# Fitting a nanobody to a Fic-like C-terminal domain

The surface this nanobody covers is a patch of helix and loop where nonpolar side chains lie among charged ones. It belongs to the target, the Filamentation induced by cAMP protein Fic-like C-terminal domain-containing protein of Marinagarivorans cellulosilyticus.

Target sequence: MNRLRKVKALRPQVRALIGELAKQEPLLREELQSRLNLSDRKSFRERYLKPAVSLDLIEMTAPEKPRSRSQRYRLTPAGRKLLG

Starting nanobody, 126 residues: EVQLLESGGGLVQAGDSLRLSCAASGRTSSLEAMGWFRQAPGKEREFVAAIILITGKTYYADSVKGRFTISRDNAKNTVYLQMNSLKPEDTAIYYCAATTDPVKVSLRSISDVDYWGQGTQVTVSS

Predicted complex (target, then binder):
Amino acid sequence: MNRLRKVKALRPQVRALIGELAKQEPLLREELQSRLNLSDRKSFRERYLKPAVSLDLIEMTAPEKPRSRSQRYRLTPAGRKLLG
Amino acid sequence: EVQLLESGGGLVQAGDSLRLSCAASGRTSSLEAMGWFRQAPGKEREFVAAIILITGKTYYADSVKGRFTISRDNAKNTVYLQMNSLKPEDTAIYYCAATTDPVKVSLRSISDVDYWGQGTQVTVSS
Repeated sequence: MNRLRKVKALRPQVRALIGELAKQEPLLREELQSRLNLSDRKSFRERYLKPAVSLDLIEMTAPEKPRSRSQRYRLTPAGRKLLG
Repeated sequence: EVQLLESGGGLVQAGDSLRLSCAASGRTSSLEAMGWFRQAPGKEREFVAAIILITGKTYYADSVKGRFTISRDNAKNTVYLQMNSLKPEDTAIYYCAATTDPVKVSLRSISDVDYWGQGTQVTVSS
């Protein structure tokens, strides 16, 4: 079994974000940002959200409306497997 | 730094299969994705395939979907490109590519690449 890419190998920001979704999912973008105690929306998007989405660890629940204020995020199957 | 070393290129007949390997060494823990580009004579270097090292999600150029398969062995810091049903138009130098940037892991553009291998020649004769 190949286990080289474990949770601790993730950047701390991505690890923290997927950790919050492991506690409760799906969550609104604002709910995630609040749980991480982050006030800067740009920093949250660039350092937490975009990397986690790009790595296929989290996904939008309504990807057809990518800019919706009601958009929620959840773990992907790969994200759940990494945490499991 | 990271070094990438390709192997497995060669001369084959149309319809044959070939497996390329790319071994990464050095500071490999920083790598987020690895993949392959190719450059035919007189053409620009073009994307072939990529894989996200932590999740295993793959991406392919349309011209190789269904024929080429990228895979990984993170224990060996190696990725593979299985090339089936080869065509003369697949003739090119194949370059291993890697990025450390999690938002660039699809490796769609040359500008997404942080490290390149030296290249391995694949020649497909009709």

Every structure and binding outcome here is computed rather than measured. Residues are numbered sequentially along each chain, not by an antibody scheme. Each mutant is built on and compared with the best design so far, called the template. All changes are in the binder, whose binding loops are CDR1, CDR2 and CDR3.

## Mutant 1: Thr55Asn

Which direction does binding move with Thr55Asn?

Result: Sharply downward, in the prediction. In CDR2, Thr55 hydrogen-bonds to the backbone of target Leu55 and rests against target Asp56, Leu57 and Ala78. With asparagine, no reliable bound arrangement emerges. Asparagine can also form hydrogen bonds, so threonine's shape and reach probably matter.

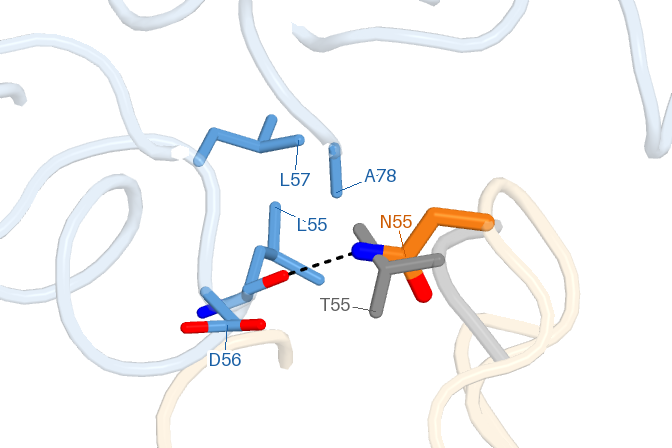
Thr55Asn is shown with the old side chain in gray, the new one in orange, and target Leu55, Asp56, Leu57 and Ala78 in blue. Only one of the repeated predictions is pictured each time, with dashes for its possible hydrogen bonds; the discussion ignores those that don't recur across predictions.

## Mutant 2: Glu32Leu

Would Glu32Leu strengthen the binder's grip?

Result: No, it weakens the predicted grip. Glu32 in CDR1 only grazes target Arg11 and Leu55, whereas leucine settles against that Leu55. The added nonpolar contact may be worth less than a negative charge near a positive part of the target.

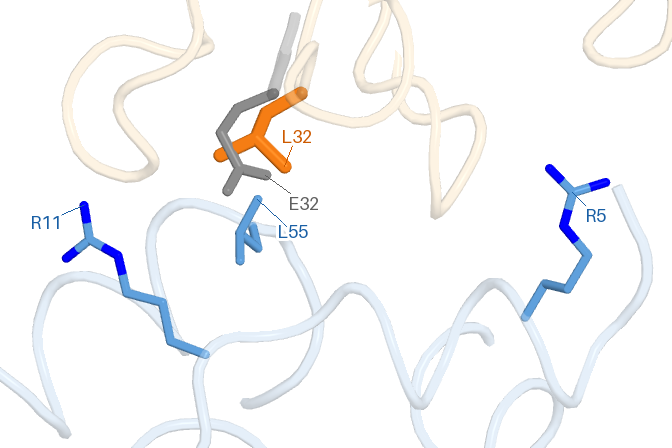
Glu32Leu appears with target Arg5, Arg11 and Leu55.

## Mutant 3: Pro102Leu

True or false: does Pro102Leu make the nanobody a weaker binder?

Result: True, it is predicted to be much weaker. Pro102 in CDR3 lies against target Arg11, Pro51 and Leu55, and the mutant cannot be placed with confidence. Leucine is also nonpolar, but its branched shape may fit this spot poorly.

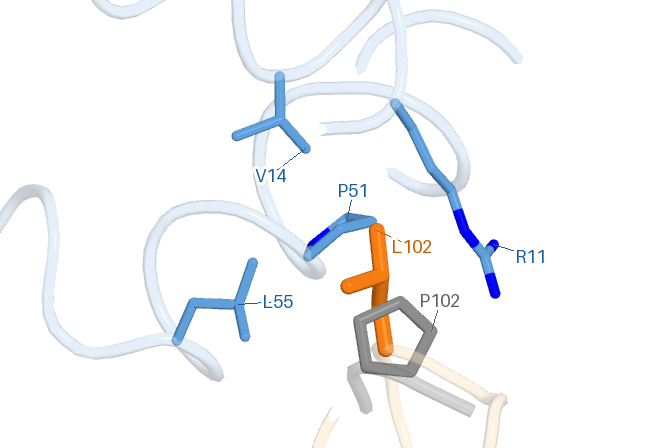
Pro102Leu appears with target Arg11, Val14, Pro51 and Leu55.

## Mutant 4: Ile54Asp and Thr100Gln

Which way does binding move with Ile54Asp and Thr100Gln together?

Result: Predicted binding falls steeply. Ile54 in CDR2 nestles against target Leu10 and Leu82, while Thr100 in CDR3 makes a backbone hydrogen bond with target Arg11. The mutant has no dependable placement. Putting a charge against leucines is a plausible cost, but the two changes cannot be judged separately.

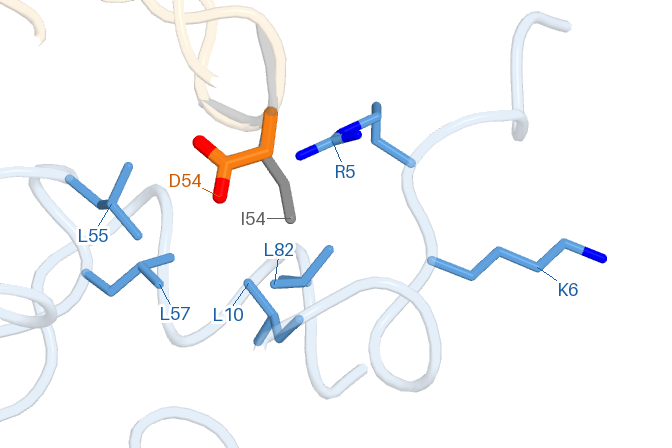
Ile54Asp is laid onto the template's pose, with target residues including Leu10, Leu55 and Leu82.

## Mutant 5: Leu31Ile

Would Leu31Ile tighten the hold on the target?

Result: No, modelled binding stays roughly where it is. Neither side chain at this CDR1 position keeps a steady contact with the target, which probably explains the indifference. The template keeps Leu31.

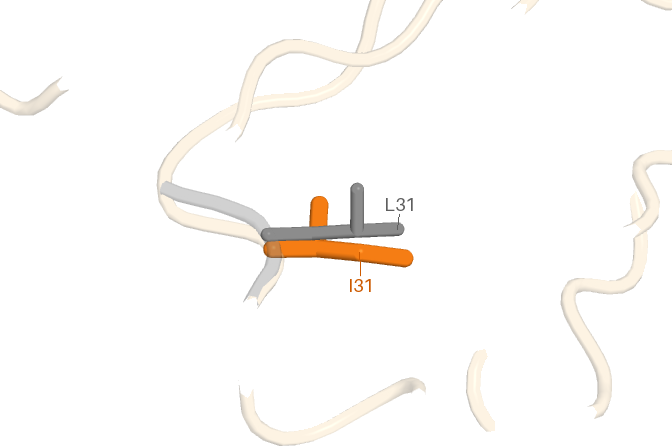
Leu31Ile is shown with no target residue close enough to draw.

## Mutant 6: Pro102Ala

True or false: does Pro102Ala weaken binding?

Result: False; computed binding barely shifts. Alanine keeps proline's contacts with target Pro51 and Leu55 and gives up the one with target Arg11. The proline ring therefore seems dispensable, but with nothing gained, the template stays as it is.

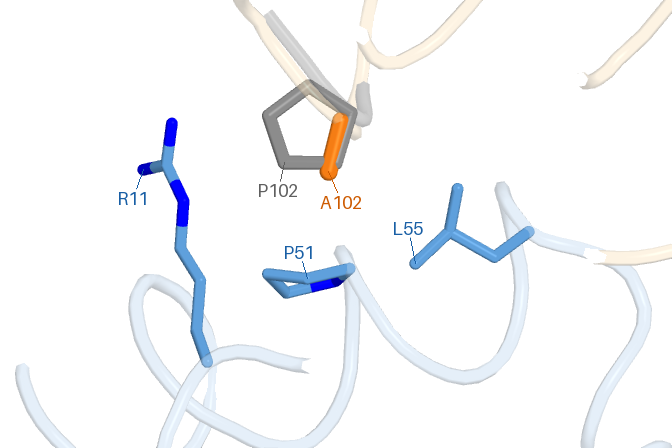
Pro102Ala appears with target Arg11, Pro51 and Leu55.

## Mutant 7: Lys57His

Where does Lys57His take binding?

Result: Far downward, by prediction. Lys57 in CDR2 leans on target Asp56, and with histidine no convincing complex forms. Histidine is shorter and mostly uncharged at neutral pH, so it may be a poorer partner for that acidic residue.

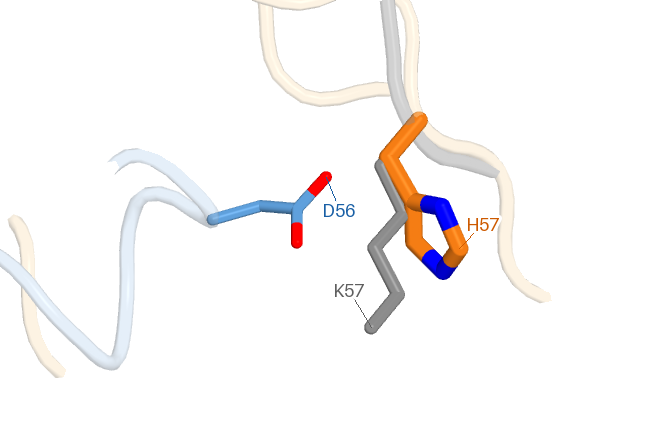
Lys57His is laid onto the template's pose beside target Asp56.

## Mutant 8: Pro102Trp

Would Pro102Trp strengthen the grip?

Result: No, the modelled grip weakens. Tryptophan retains proline's contacts with target Arg11, Pro51 and Leu55 and adds target Lys50 and Ser54. However, binder Thr100 loses its backbone hydrogen bond to target Arg11, and binder Val103 comes away from target Lys50 and Pro51. The large ring seems to gain contact at its neighbours' expense.

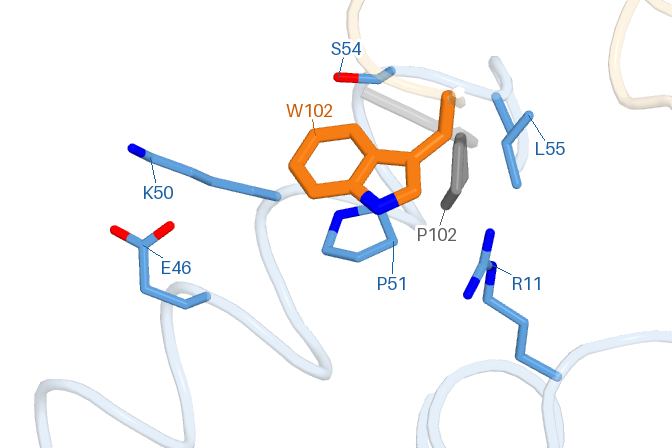
Pro102Trp appears with target Arg11, Glu46, Lys50, Pro51, Ser54 and Leu55.

## Mutant 9: Glu32Asp and Ile54Tyr

True or false: do Glu32Asp and Ile54Tyr together make a weaker binder?

Result: True, a far weaker one is predicted. Binder Asp32, like the glutamate, only brushes target Arg11 and Leu55. Binder Tyr54 keeps contact with target Leu10 but trades target Leu82 for Leu55. The aromatic ring may sit badly in isoleucine's place, though this pair does not isolate either change.

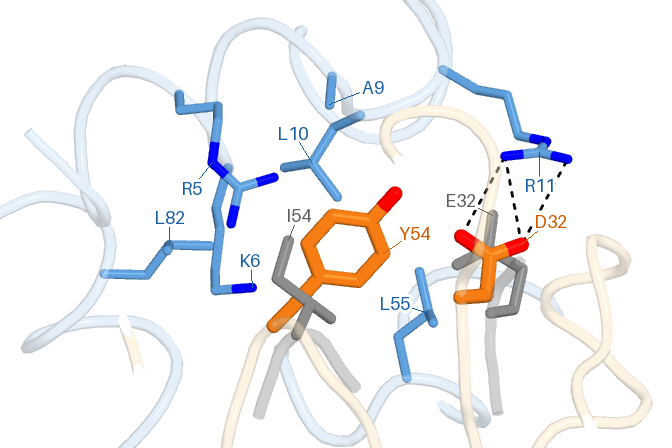
Ile54Tyr and Glu32Asp appear with target residues including Leu10, Arg11, Leu55 and Leu82.

## Mutant 10: Ser29Met

Which direction does binding move with Ser29Met?

Result: Upward, in the prediction. Ser29 in CDR1 has no lasting target contact, while methionine reaches target Ala9. Its longer, flexible, nonpolar side chain probably extends the edge of the interface. This mutant becomes the template.

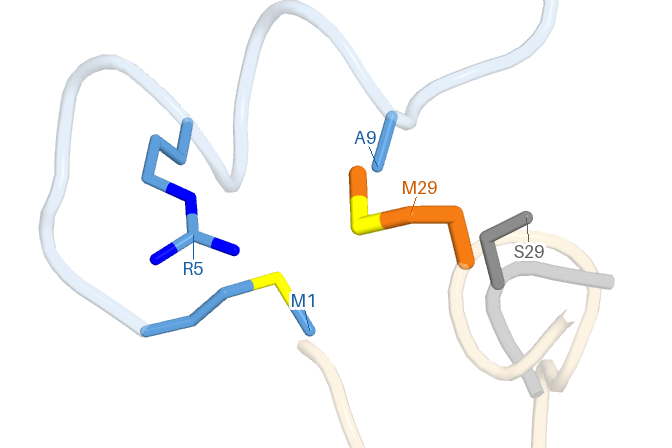
Ser29Met appears with target Met1, Arg5 and Ala9.

## Mutant 11: Pro102Asp and Arg108Lys

Would Pro102Asp with Arg108Lys strengthen the binder's hold?

Result: Yes, predicted binding strengthens. Where proline simply rests against target Arg11, aspartate forms a salt bridge, a pairing of opposite charges, and still touches target Pro51 and Leu55. Binder Thr100 loses its backbone hydrogen bond to that arginine. Position 108, also in CDR3, has no steady target contact before or after. The salt bridge is thus the likelier cause, although it is not tested alone. Both changes enter the template.

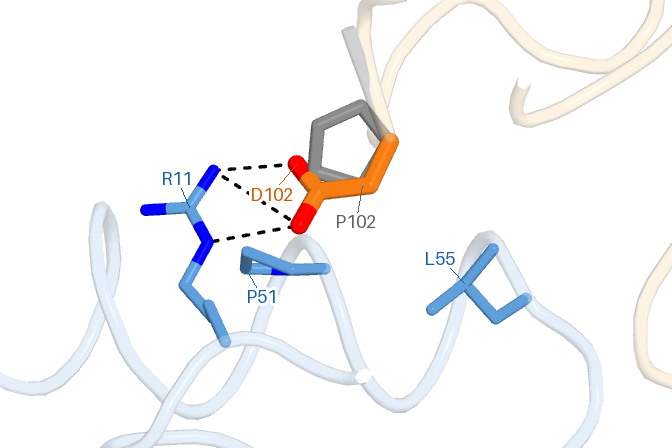
Pro102Asp appears with target Arg11, Pro51 and Leu55.

## Mutant 12: Val103Gln

True or false: does Val103Gln weaken binding?

Result: True, computed binding is weaker. Val103 in CDR3 sits against target Lys50 and Pro51 and, in this template, makes a backbone hydrogen bond with target Ser54. Glutamine keeps only Lys50 of these partners, adding a hydrogen bond to its backbone, and the binder shifts.

Binder Ile54 now meets target Leu55, and binder Asp102 gains a backbone hydrogen bond with target Ser54, but binder Val105 leaves that serine. The new contacts apparently do not repay the disturbed fit.

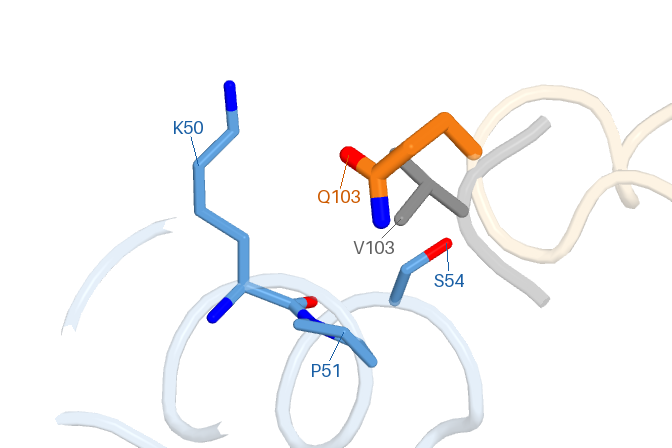
Val103Gln appears with target Lys50, Pro51 and Ser54.

## Mutant 13: Ile54Val and Val105Asn

Which way does binding go with Ile54Val and Val105Asn?

Result: Steeply downward, as modelled. In the template, Ile54 contacts target Lys6, Leu10 and Leu82, and Val105 in CDR3 contacts target Ser54. The mutant finds no trustworthy position on the target. Both changes remove nonpolar surface, and either or both could be responsible.

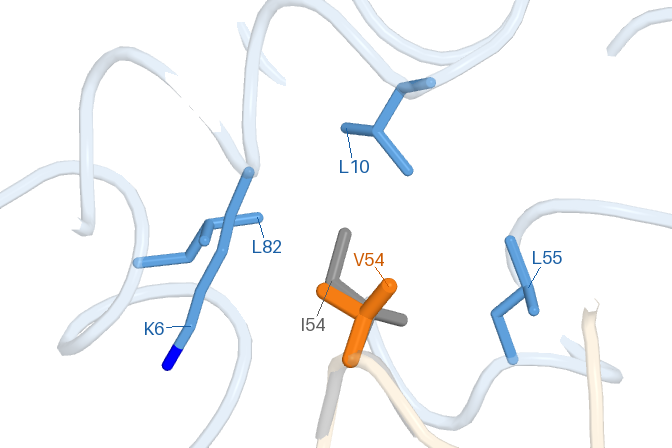
Ile54Val is laid onto the template's pose with target Lys6, Leu10, Leu55 and Leu82.

## Mutant 14: Ile54Gln

Would Ile54Gln improve the grip?

Result: No, it greatly weakens the predicted grip. Isoleucine's close fit against target Lys6, Leu10 and Leu82 gives way to glancing contact with target Val7, Lys8, Leu10 and Leu82. Binder Met29 picks up target Arg5 and Lys6, and binder Glu32 picks up target Lys8, without making up the loss. This single change suggests that the target's leucines need a nonpolar partner.

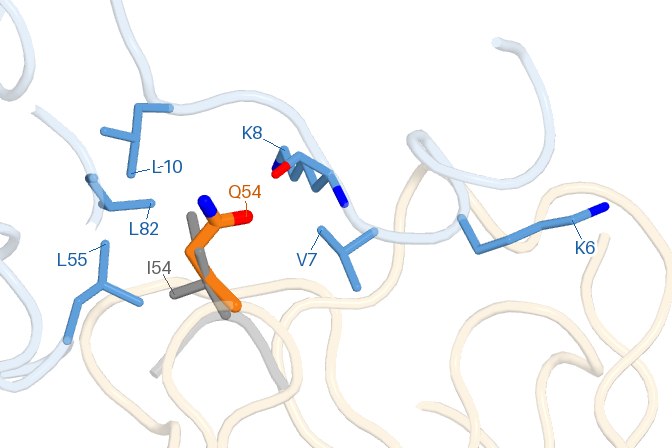
Ile54Gln appears with target Lys6, Val7, Lys8, Leu10, Leu55 and Leu82.

## Mutant 15: Glu32Asp

True or false: does Glu32Asp alone make a weaker binder?

Result: False, it is predicted to make a stronger one. Glu32 only skims target Leu55, whereas aspartate lies against target Lys8 and forms a salt bridge with it. Binder Met29 gains target Lys6 and Val7, and binder Ile54 also gains that valine, while binder Asp102 loses target Pro51. The shorter acid seems to place its charge better, and it joins the template.

Mutant 9 has the same change without this salt bridge, but with Ile54Tyr and on an earlier template. Either difference could mask the benefit.

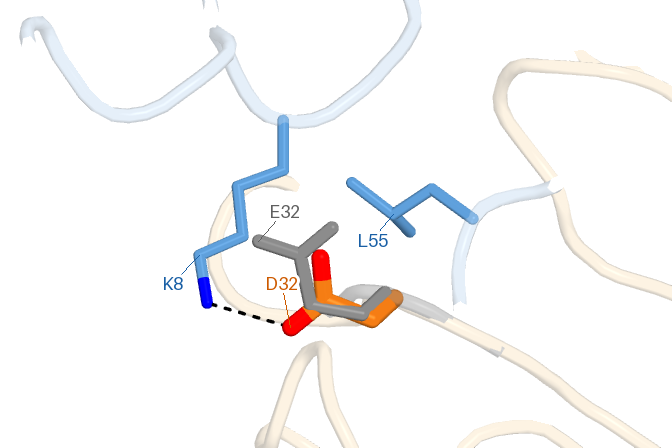
Glu32Asp appears with target Lys8 and Leu55.

## Mutant 16: Leu53Trp and Lys57Tyr

Which direction does binding move with Leu53Trp and Lys57Tyr?

Result: Far downward, by prediction. In CDR2, Leu53 scarcely reaches target Val7, and Lys57 rests on target Asp56. With both aromatic replacements, the binder cannot be placed reliably. Losing the lysine may hurt, as mutant 7 suggests, but tryptophan's bulk could also contribute. Neither change is kept.

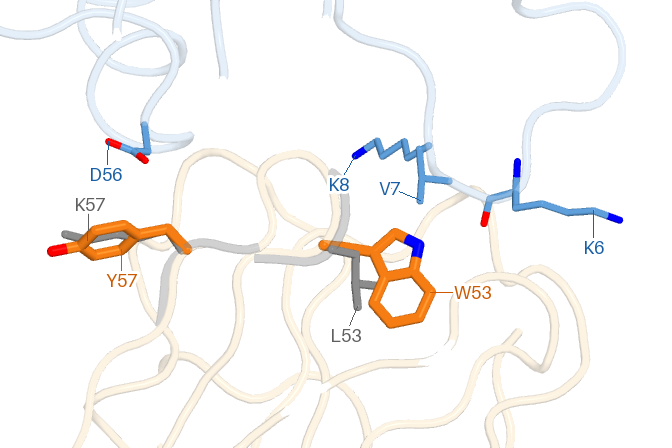
Lys57Tyr and Leu53Trp are laid onto the template's pose with target Lys6, Val7, Lys8 and Asp56.

## The final design

The best design is mutant 15, carrying Ser29Met, Glu32Asp, Pro102Asp and Arg108Lys. It is predicted to bind far better than the starting nanobody, and its interface is modelled with confidence.

Final sequence: EVQLLESGGGLVQAGDSLRLSCAASGRTMSLDAMGWFRQAPGKEREFVAAIILITGKTYYADSVKGRFTISRDNAKNTVYLQMNSLKPEDTAIYYCAATTDDVKVSLKSISDVDYWGQGTQVTVSS

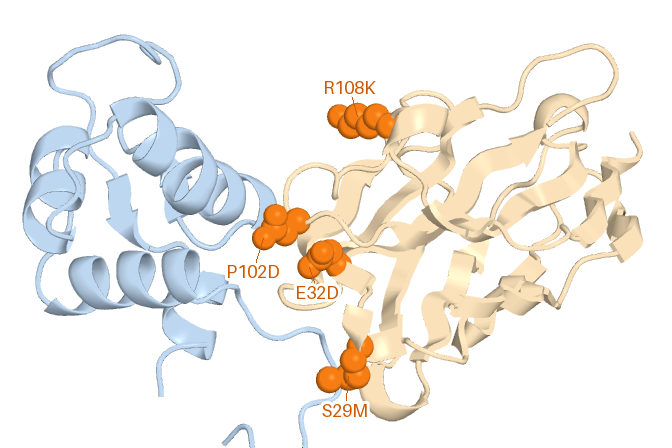
The whole final complex shows the target in pale blue and the binder in pale orange, with side chains that differ from the start as orange spheres.

## What this target wants from a binder

The predictions favor keeping the CDR2 core: Ile52 against target Leu55, Ile54 against target Val7, Leu10 and Leu82, Thr55 hydrogen-bonded to the target backbone, and Lys57 beside target Asp56. In CDR3, they favor compact nonpolar side chains, with Val103 on target Lys50 and Pro51 and, less certainly, Val105 on target Ser54.

Around this core, they favor short acids facing positive charges: binder Asp32 with target Lys8, and probably binder Asp102 with target Arg11. Binder Thr100 adds a backbone hydrogen bond to target Lys8, while the flexible binder Met29 lies along target Arg5, Lys6 and Val7.

In the binder, the predictions argue against glutamine at 54 or 103, asparagine at 55, histidine at 57, leucine at 32, and leucine or tryptophan at 102. A new contact appears most useful when its chemistry complements the target and the nonpolar core stays in place.